Student: The target is the transposase IS30-like HTH domain-containing protein from the Bacillus cereus group, possibly one domain of it: MSYKIQKSQPFTISDLRKLEKKEKQTSRQRRITAVRMVMEGYTMVDVAAILGMHRQSVASYSKKVQRT

The starting antibody Fv is: VH: EVQLVESGGGLVQPGGSLRLSCEASEIDISEYLMNWVRQAPGKGLEWVSIIFPSGSINYADSVKGRFTISRDNSKNTMYLQMNSLRAEDTAVYYCARFNVYNGFDFWGQGTLVTVSS VL: QSVLTQPPSVSAAPGQKVTISCSGSSSNIGRNPVSWYQQLPGTAPKLLIYDNSDRPSGIPDRFSGSKSGTSATLGITGLQTGDEADYYCGTFDSSSRRVVFGGGTKLTVL

Predicted structure:
Amino acid sequence: MSYKIQKSQPFTISDLRKLEKKEKQTSRQRRITAVRMVMEGYTMVDVAAILGMHRQSVASYSKKVQRT
Amino acid sequence: EVQLVESGGGLVQPGGSLRLSCEASEIDISEYLMNWVRQAPGKGLEWVSIIFPSGSINYADSVKGRFTISRDNSKNTMYLQMNSLRAEDTAVYYCARFNVYNGFDFWGQGTLVTVSS
Amino acid sequence: QSVLTQPPSVSAAPGQKVTISCSGSSSNIGRNPVSWYQQLPGTAPKLLIYDNSDRPSGIPDRFSGSKSGTSATLGITGLQTGDEADYYCGTFDSSSRRVVFGGGTKLTVL
């Protein structure tokens, strides 16, 4: 399943929770988790620290999902 | 090597105050989840407080209103101001770095706080 | 009372195996990876397992971890007397934005 699939509507938090549960690849799951946390009101700098990611990756992946 | 060094522990009477320090080397503490964790003699680990990179802060219910975590990024140092100390605050206090995947991967050696008449 | 529940003690003979359970909730273990810490007498805690099942360098593969639902398990095989220690589970609680620990389990090797 590719996360490049575009939707006509933005992903919801519920959509992201479902994708998190299905995803087996650790790096993809971590990125999905990051986007969900930002949507839940965590700051990007805090999400990056919580998940051990670079802030640029959190910002980049969040923009990618929101553009759908 | 990443090092976290606590200082400021000591003997204090109930109702007194102490300030603990945690000086870090080879990491920038402003980029990590920095924590205080304590352990009373013969007891388990108790999480005390966290400061996030954003400056957001949380405390254990047992210390809310009495303890204040802070950091000075220019000194790469985290602090715990402990006021209105009680006998149950007697513990070794550790500073530690956390993230959800790596856990607490670096700990200081601890500093002892004894609250006794 | 600790947020995560562990048995207070476990024991087994040298060479045997034990498991140590850690029970939490959907807001902590159910959403976040679990880490385990070993504390030898008179020492600071040491990271033993992270990301549910991964071992830091220097931790032998007789230490293992797993997670299912809101529970996690530490497994120790080939028990040695040097394994006598307190063992703690820990994780992040997403709803309270805090780190939470288990109450600790004392392992005795008889």
């Amino acid at each position: 399943m590719s996360y490049k699939i575009q939707k006509s509507q933005p992903f919801t938090i519920s959509d992201l929770r479902k994708l998190e549960k299905k995803e087996k690849q650790t790096s993809r799951q971590r990125r999905i988790t990051a986007v969900r946390m930002v949507m839940e009101g965590y700051t990007m700098v805090d999400v990056a620290a919580i998940l051990g990611m670079h802030r640029q990756s959190v910002a980049s992946y969040s923009k990618k999902v929101q553009r759908t | 090597e990443v090092q976290l060094v606590e200082s400021g522990g000591g003997l204090v009477q109930p109702g007194g105050s102490l300030r603990l320090s945690c000086e870090a080397s080879e990491i920038d503490i402003s980029e990590y989840l920095m924590n205080w964790v304590r352990q009373a003699p013969g007891k388990g680990l108790e999480w005390v407080s966290i400061i996030f990179p954003s400056g957001s802060i949380n405390y254990a219910d047992s210390v809310k209103g009495r303890f204040t975590i802070s950091r000075d990024n220019s000194k790469n140092t985290m602090y715990l101001q402990m006021n209105s100390l009680r006998a149950e605050d007697t513990a070794v206090y550790y500073c530690a770095r956390f993230n959800v995947y790596n856990g607490f991967d670096f700990w200081g050696q601890g500093t002892l706080v004894t609250v006794s008449s | 009372q600790s947020v995560l529940t562990q048995p207070p003690s476990v024991s087994a003979a040298p060479g045997q195996k034990v498991t140590i359970s850690c029970s939490g909730s959907s807001s902590n273990i159910g959403r976040n990876p679990v880490s385990w810490y070993q504390q030898l007498p008179g020492t600071a805690p040491k990271l033993l397992i992270y990301d549910n099942s991964d071992r830091p360098s220097g931790i032998p593969d007789r230490f293992s971890g797993s997670k299912s639902g809101t529970s996690a398990t530490l497994g120790i095989t080939g028990l040695q007397t040097g394994d006598e220690a307190d063992y703690y589970c820990g994780t992040f609680d997403s709803s309270s934005r805090r780190v939470v620990f288990g109450g600790g389990t004392k392992l005795t090797v008889l």

Tutor: All the structures and changes in binding here are predictions, not measurements.

Student: Numbering each chain sequentially, would you expect methionine in place of both VH Asn99 and VL Arg97 to destabilise the complex?

Tutor: Yes, it is likely destabilised. In the parent, the best design so far, VL Arg97 rests against target Tyr42, while VH Asn99 only grazes the target. The variant cannot be placed reliably, so neither swap can be singled out.

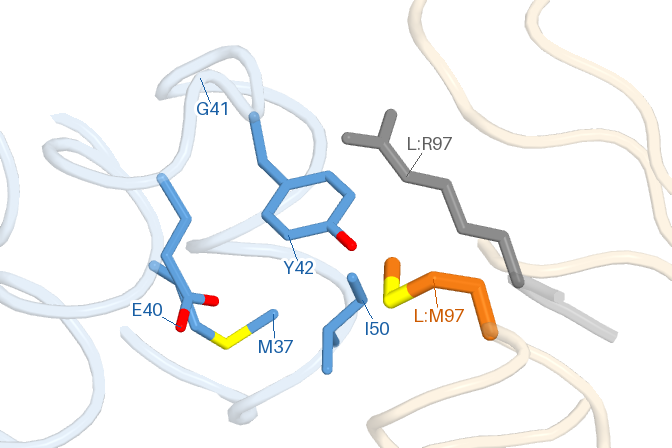
Methionine (orange) in place of VL Arg97 (gray), with target Glu40 and Tyr42 (blue). In every panel, a dashed line is a polar contact in that particular model; the text goes by what most predictions agree on, which may be fewer bonds.

Student: Should I expect serine in place of VH Pro53 to leave binding intact, or change it?

Tutor: Change it, much for the worse, by prediction. This CDR-H2 proline lies against target Val45, Asp46 and Ala49, on a helix. Serine yields no dependable model, but it may sacrifice both nonpolar contact and loop rigidity.

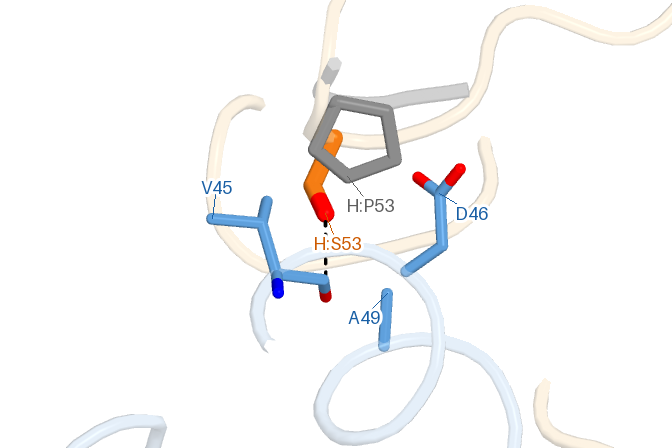
Serine in place of VH Pro53, with target Val45, Asp46 and Ala49.

Student: Good or bad for binding: isoleucine in place of VH Leu33, with tryptophan in place of VH Tyr101?

Tutor: Very bad, the prediction says. Leu33 meets target Ala49 and Ile50, and Tyr101 meets target Arg30 and Leu51. Either new shape might fit poorly, but there is no trustworthy structure to say which.

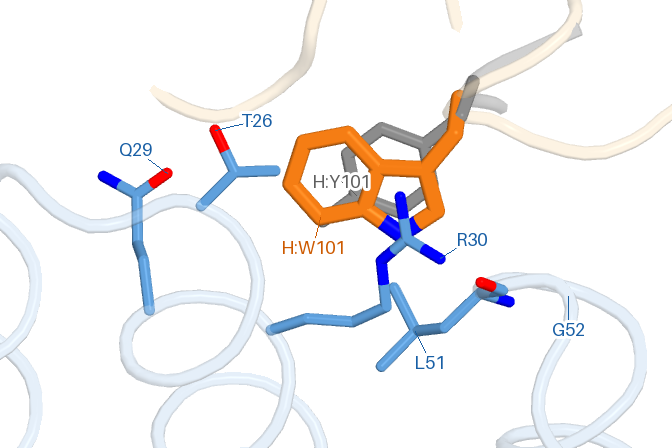
Tryptophan in place of VH Tyr101, with target Gln29, Arg30 and Leu51.

Student: Would valine in place of VH Leu33 destabilise the complex?

Tutor: No, it is likely stabilised, and this becomes the parent. Valine keeps the contacts with target Ala49 and Ile50, and VH Asn99 now settles against that isoleucine too. The shorter side chain may let CDR-H3 approach more closely.

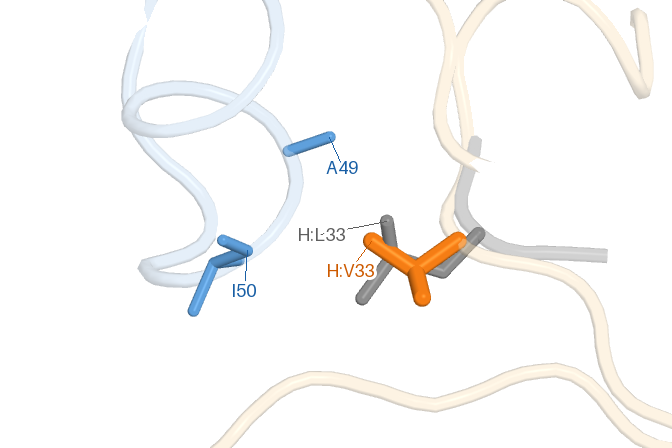
Valine in place of VH Leu33, with target Ala49 and Ile50.

Student: Does binding stay intact or change with alanine in place of VH Tyr32 and asparagine in place of VH Tyr101?

Tutor: It is predicted to weaken greatly. Tyr32 only brushes target Ala49, whereas Tyr101 leans on target Arg30 and Leu51. Losing the latter ring is a plausible cause, though the swaps come together and the variant's placement is uncertain.

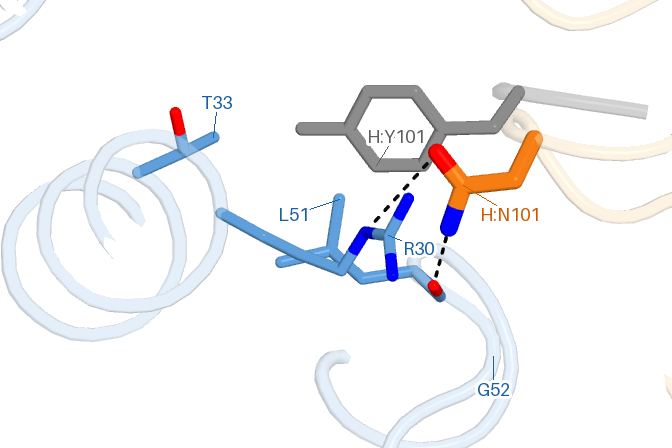
Asparagine in place of VH Tyr101, with target Arg30, Thr33 and Leu51.

Student: Good or bad: serine in place of VH Glu31, with aspartate in place of VH Ser54?

Tutor: Very bad for predicted binding. Glu31 hardly reaches the target, but Ser54 hydrogen-bonds to target Asp46 through both backbone and side chain. No reliable complex emerges, but aspartate there would presumably set one negative charge against another.

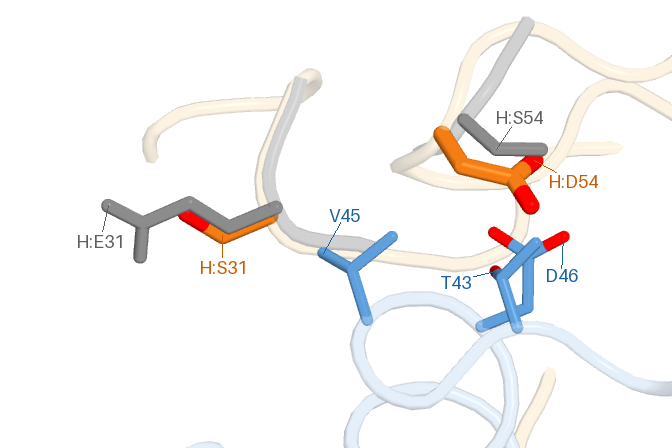
Aspartate in place of VH Ser54 and serine in place of VH Glu31, overlaid on the parent's pose, with target Thr43, Val45 and Asp46.

Student: Would you expect aspartate in place of VH Asn99, with isoleucine in place of VL Arg31, to destabilise the complex?

Tutor: Yes, it is likely destabilised. Aspartate still touches target Ile50, VL Phe92 joins it, and isoleucine removes a positive charge near target Arg17. Those contacts don't explain the loss; perhaps a carboxylate is costly beside the nonpolar Ile50.

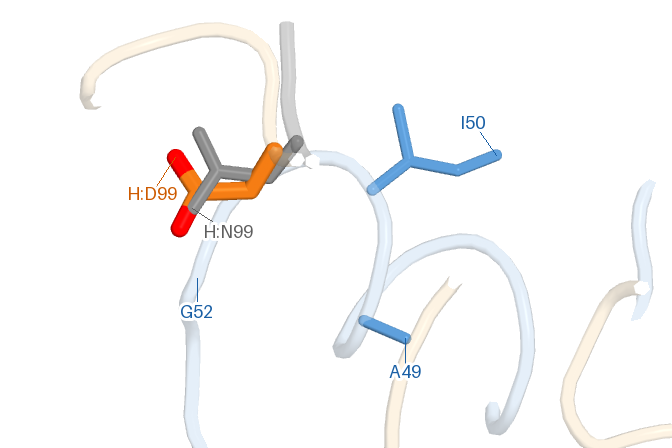
Aspartate in place of VH Asn99, with target Ala49, Ile50 and Gly52.

Student: Should leucine in place of VH Tyr101 leave binding intact, or change it?

Tutor: Change it, with a large predicted loss. This round isolates the tyrosine that lies against target Arg30 and Leu51. Leucine gives no convincing pose, suggesting that hydrophobicity alone cannot replace the ring and its hydroxyl.

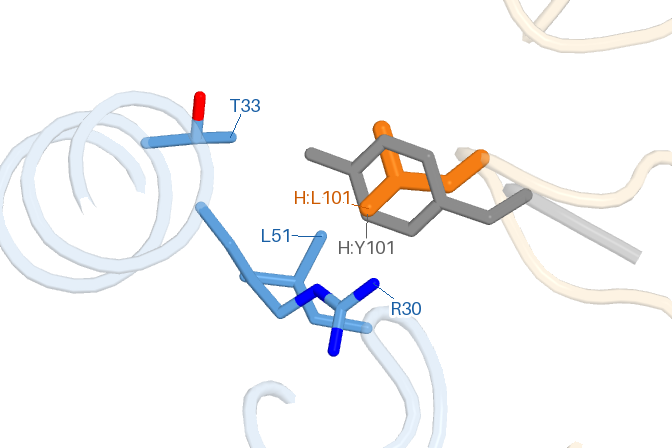
Leucine in place of VH Tyr101, with target Arg30, Thr33 and Leu51.

Student: Good or bad: threonine in place of VH Phe52, with arginine in place of VH Tyr101?

Tutor: Bad, as modelled. Threonine gains a hydrogen bond to target Asp46 but loses the ring's contact with target Ile50. Arginine gives up target Leu51 and brings positive charge beside target Arg30. These costs may outweigh a new salt bridge from VL Asp51 to that same Arg30.

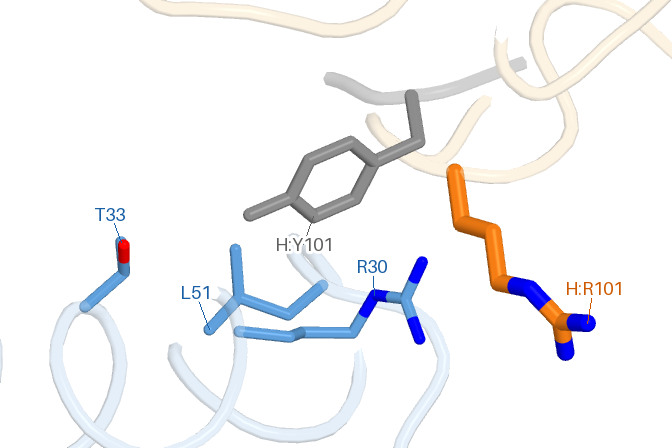
Arginine in place of VH Tyr101, with target Arg30, Thr33 and Leu51.

Student: Would arginine in place of VH Asn99, with aspartate in place of VL Ser94, destabilise the complex?

Tutor: No, it is likely stabilised, and both swaps carry forward. VL position 94 trades a backbone hydrogen bond to target Tyr42 for a salt bridge with target Arg36. Arginine keeps the contact with target Ile50, which VH Phe98 now also meets, and VH Phe52 reaches target Tyr42. Charge pairing and packing could both contribute.

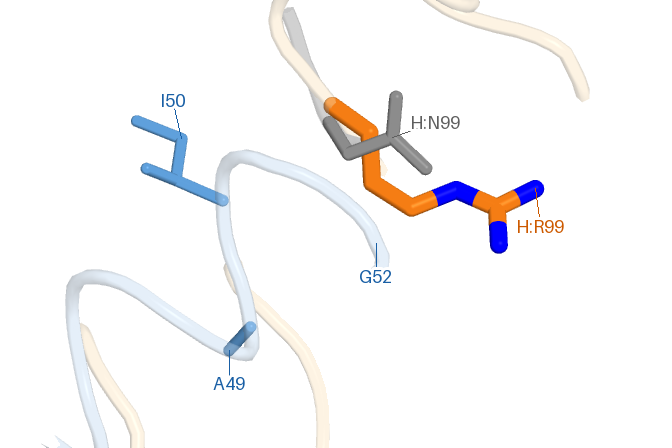
Arginine in place of VH Asn99, with target Ala49, Ile50 and Gly52.

Student: Does binding stay intact or change with leucine in place of VH Val100 and glutamate in place of VL Asn32?

Tutor: It is predicted to improve, making this the parent. Asn32 has no lasting target contact, whereas glutamate forms a salt bridge with target Arg17. Leucine stops packing against target Ile50 but keeps the backbone hydrogen bond to it and the contact with target Leu51. VH Tyr101 also gains target Gln29 and Thr33. The new charge pair probably helps, though neither swap is isolated.

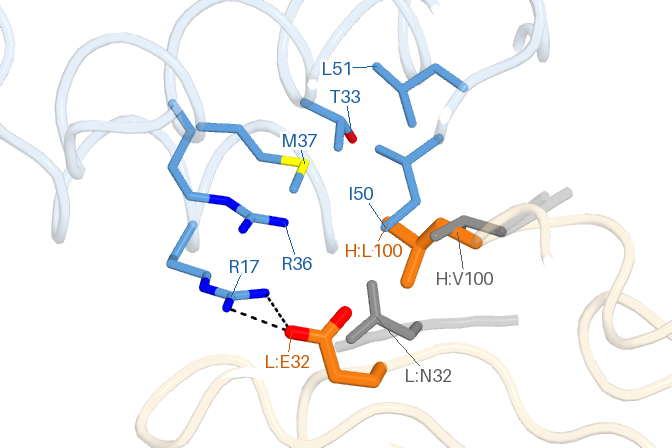
Leucine in place of VH Val100 and glutamate in place of VL Asn32, with target Arg17, Ile50 and Leu51.

Student: Good or bad: leucine in place of VH Tyr101, with phenylalanine in place of VL Arg97?

Tutor: Very bad, by prediction. In this parent, Tyr101 also hydrogen-bonds to target Thr33, and Arg97 to the backbone of target Glu40. Neither replacement side chain can do that. The pose is uncertain, but leucine's earlier result suggests it could account for the loss.

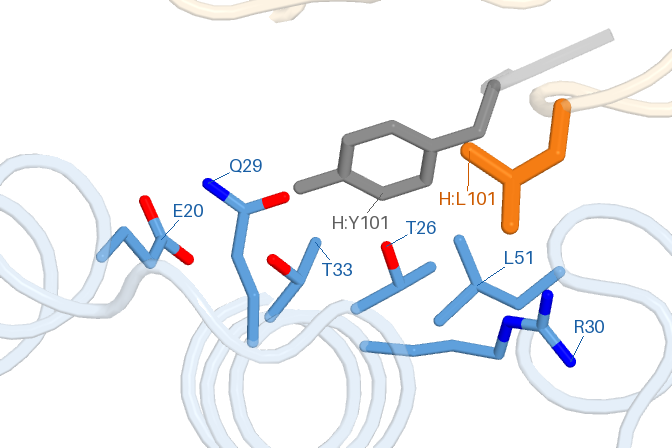
Leucine in place of VH Tyr101, with target Gln29, Arg30, Thr33 and Leu51.

Student: Would glutamine in place of VH Glu31, with threonine in place of VL Arg97, destabilise the complex?

Tutor: No, stability likely stays about the same, and the parent is kept. Glutamine, like glutamate, only skims target Ala49. Threonine stays against target Tyr42 and hydrogen-bonds to it, perhaps offsetting the lost bond to target Glu40.

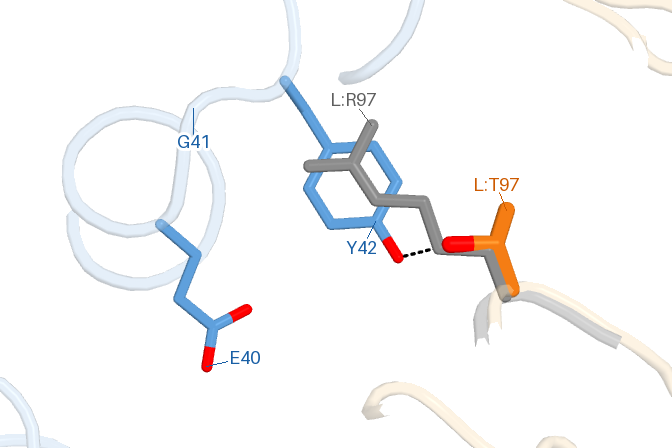
Threonine in place of VL Arg97, with target Glu40, Gly41 and Tyr42.

Student: Should I expect glutamate in place of VH Phe98 to leave binding intact, or change it?

Tutor: Expect a large change for the worse. Phenylalanine presses on target Ile50, while glutamate finds no steady partner. The binder shifts, and VH Val33 and VH Arg99 lose that isoleucine too, so the ring probably supports the surrounding nonpolar cluster.

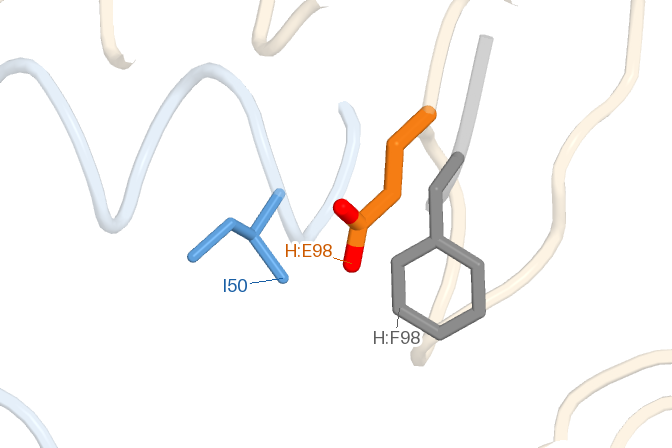
Glutamate in place of VH Phe98, with target Ile50.

Student: Good or bad: serine in place of VH Arg99?

Tutor: Very bad for computed binding. Arginine lies against target Ile50, which serine scarcely reaches. VH Tyr101 also loses its packing with target Gln29 and Thr33, although VL Glu32 gains a salt bridge with target Arg36. Arginine's long hydrocarbon stem may help seat the loop.

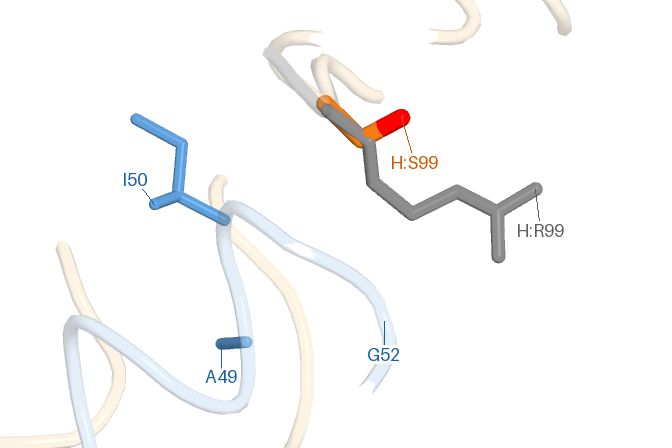
Serine in place of VH Arg99, with target Ala49, Ile50 and Gly52.

Student: Would you expect leucine in place of VH Val33 to destabilise the complex?

Tutor: Yes, it is likely destabilised greatly. Leucine still meets target Ala49 and Ile50, and VH Leu100 gains the latter. But VH Phe52, Pro53 and Phe98 lose target Tyr42, Asp46 and Ile50 respectively. The extra bulk seems to disturb its neighbours' fit.

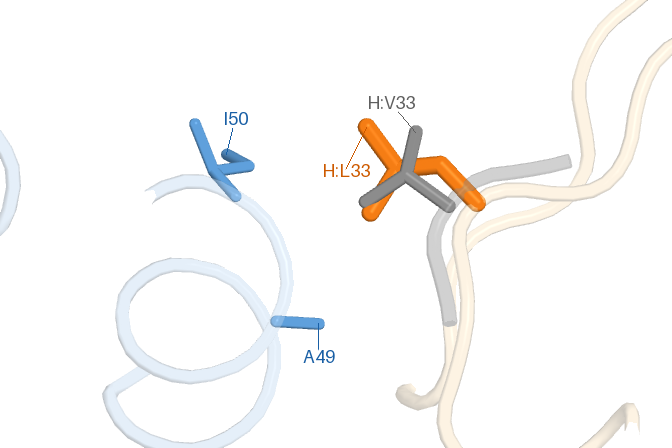
Leucine in place of VH Val33, with target Ala49 and Ile50.

Student: Which design comes out best?

Tutor: The current parent, predicted to bind far better than the start. It carries VH Val33, Arg99 and Leu100 with VL Glu32 and Asp94: VH: EVQLVESGGGLVQPGGSLRLSCEASEIDISEYVMNWVRQAPGKGLEWVSIIFPSGSINYADSVKGRFTISRDNSKNTMYLQMNSLRAEDTAVYYCARFRLYNGFDFWGQGTLVTVSS VL: QSVLTQPPSVSAAPGQKVTISCSGSSSNIGREPVSWYQQLPGTAPKLLIYDNSDRPSGIPDRFSGSKSGTSATLGITGLQTGDEADYYCGTFDDSSRRVVFGGGTKLTVL

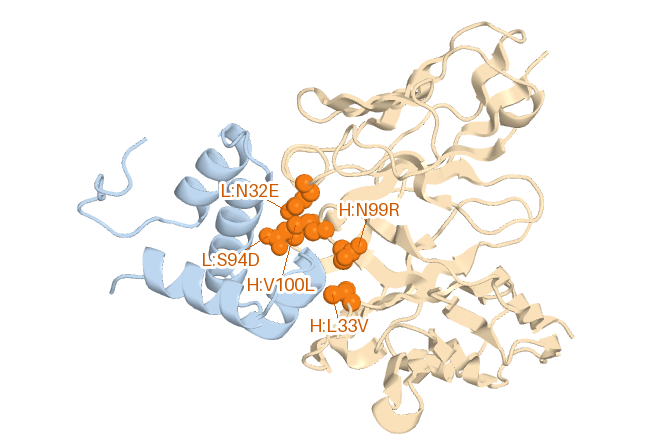
The final complex, with the target pale blue, the binder pale orange and the changed side chains as orange spheres.

Student: What does this target want from a binder?

Tutor: The predictions favour snug packing around target Ala49, Ile50 and Leu51. VH supplies it with a compact valine at 33, phenylalanines at 52 and 98, a long arginine at 99 and an aliphatic residue at 100, whose backbone bonds to target Ile50. VH Pro53 and Ser54 suit target Asp46, and VH Tyr101 spans target Gln29, Arg30, Thr33 and Leu51.

On VL, they favour acidic side chains at 32, 51 and 94, facing target Arg17, Arg30 and Arg36. VL 97, beside target Tyr42, appears to accept arginine or threonine.

They argue against extra bulk at VH 33, serine at VH 53 or 99, and negative charge at VH 98 and probably at VH 54 and 99. Keep VH Tyr101, since every variant replacing it is predicted to bind worse.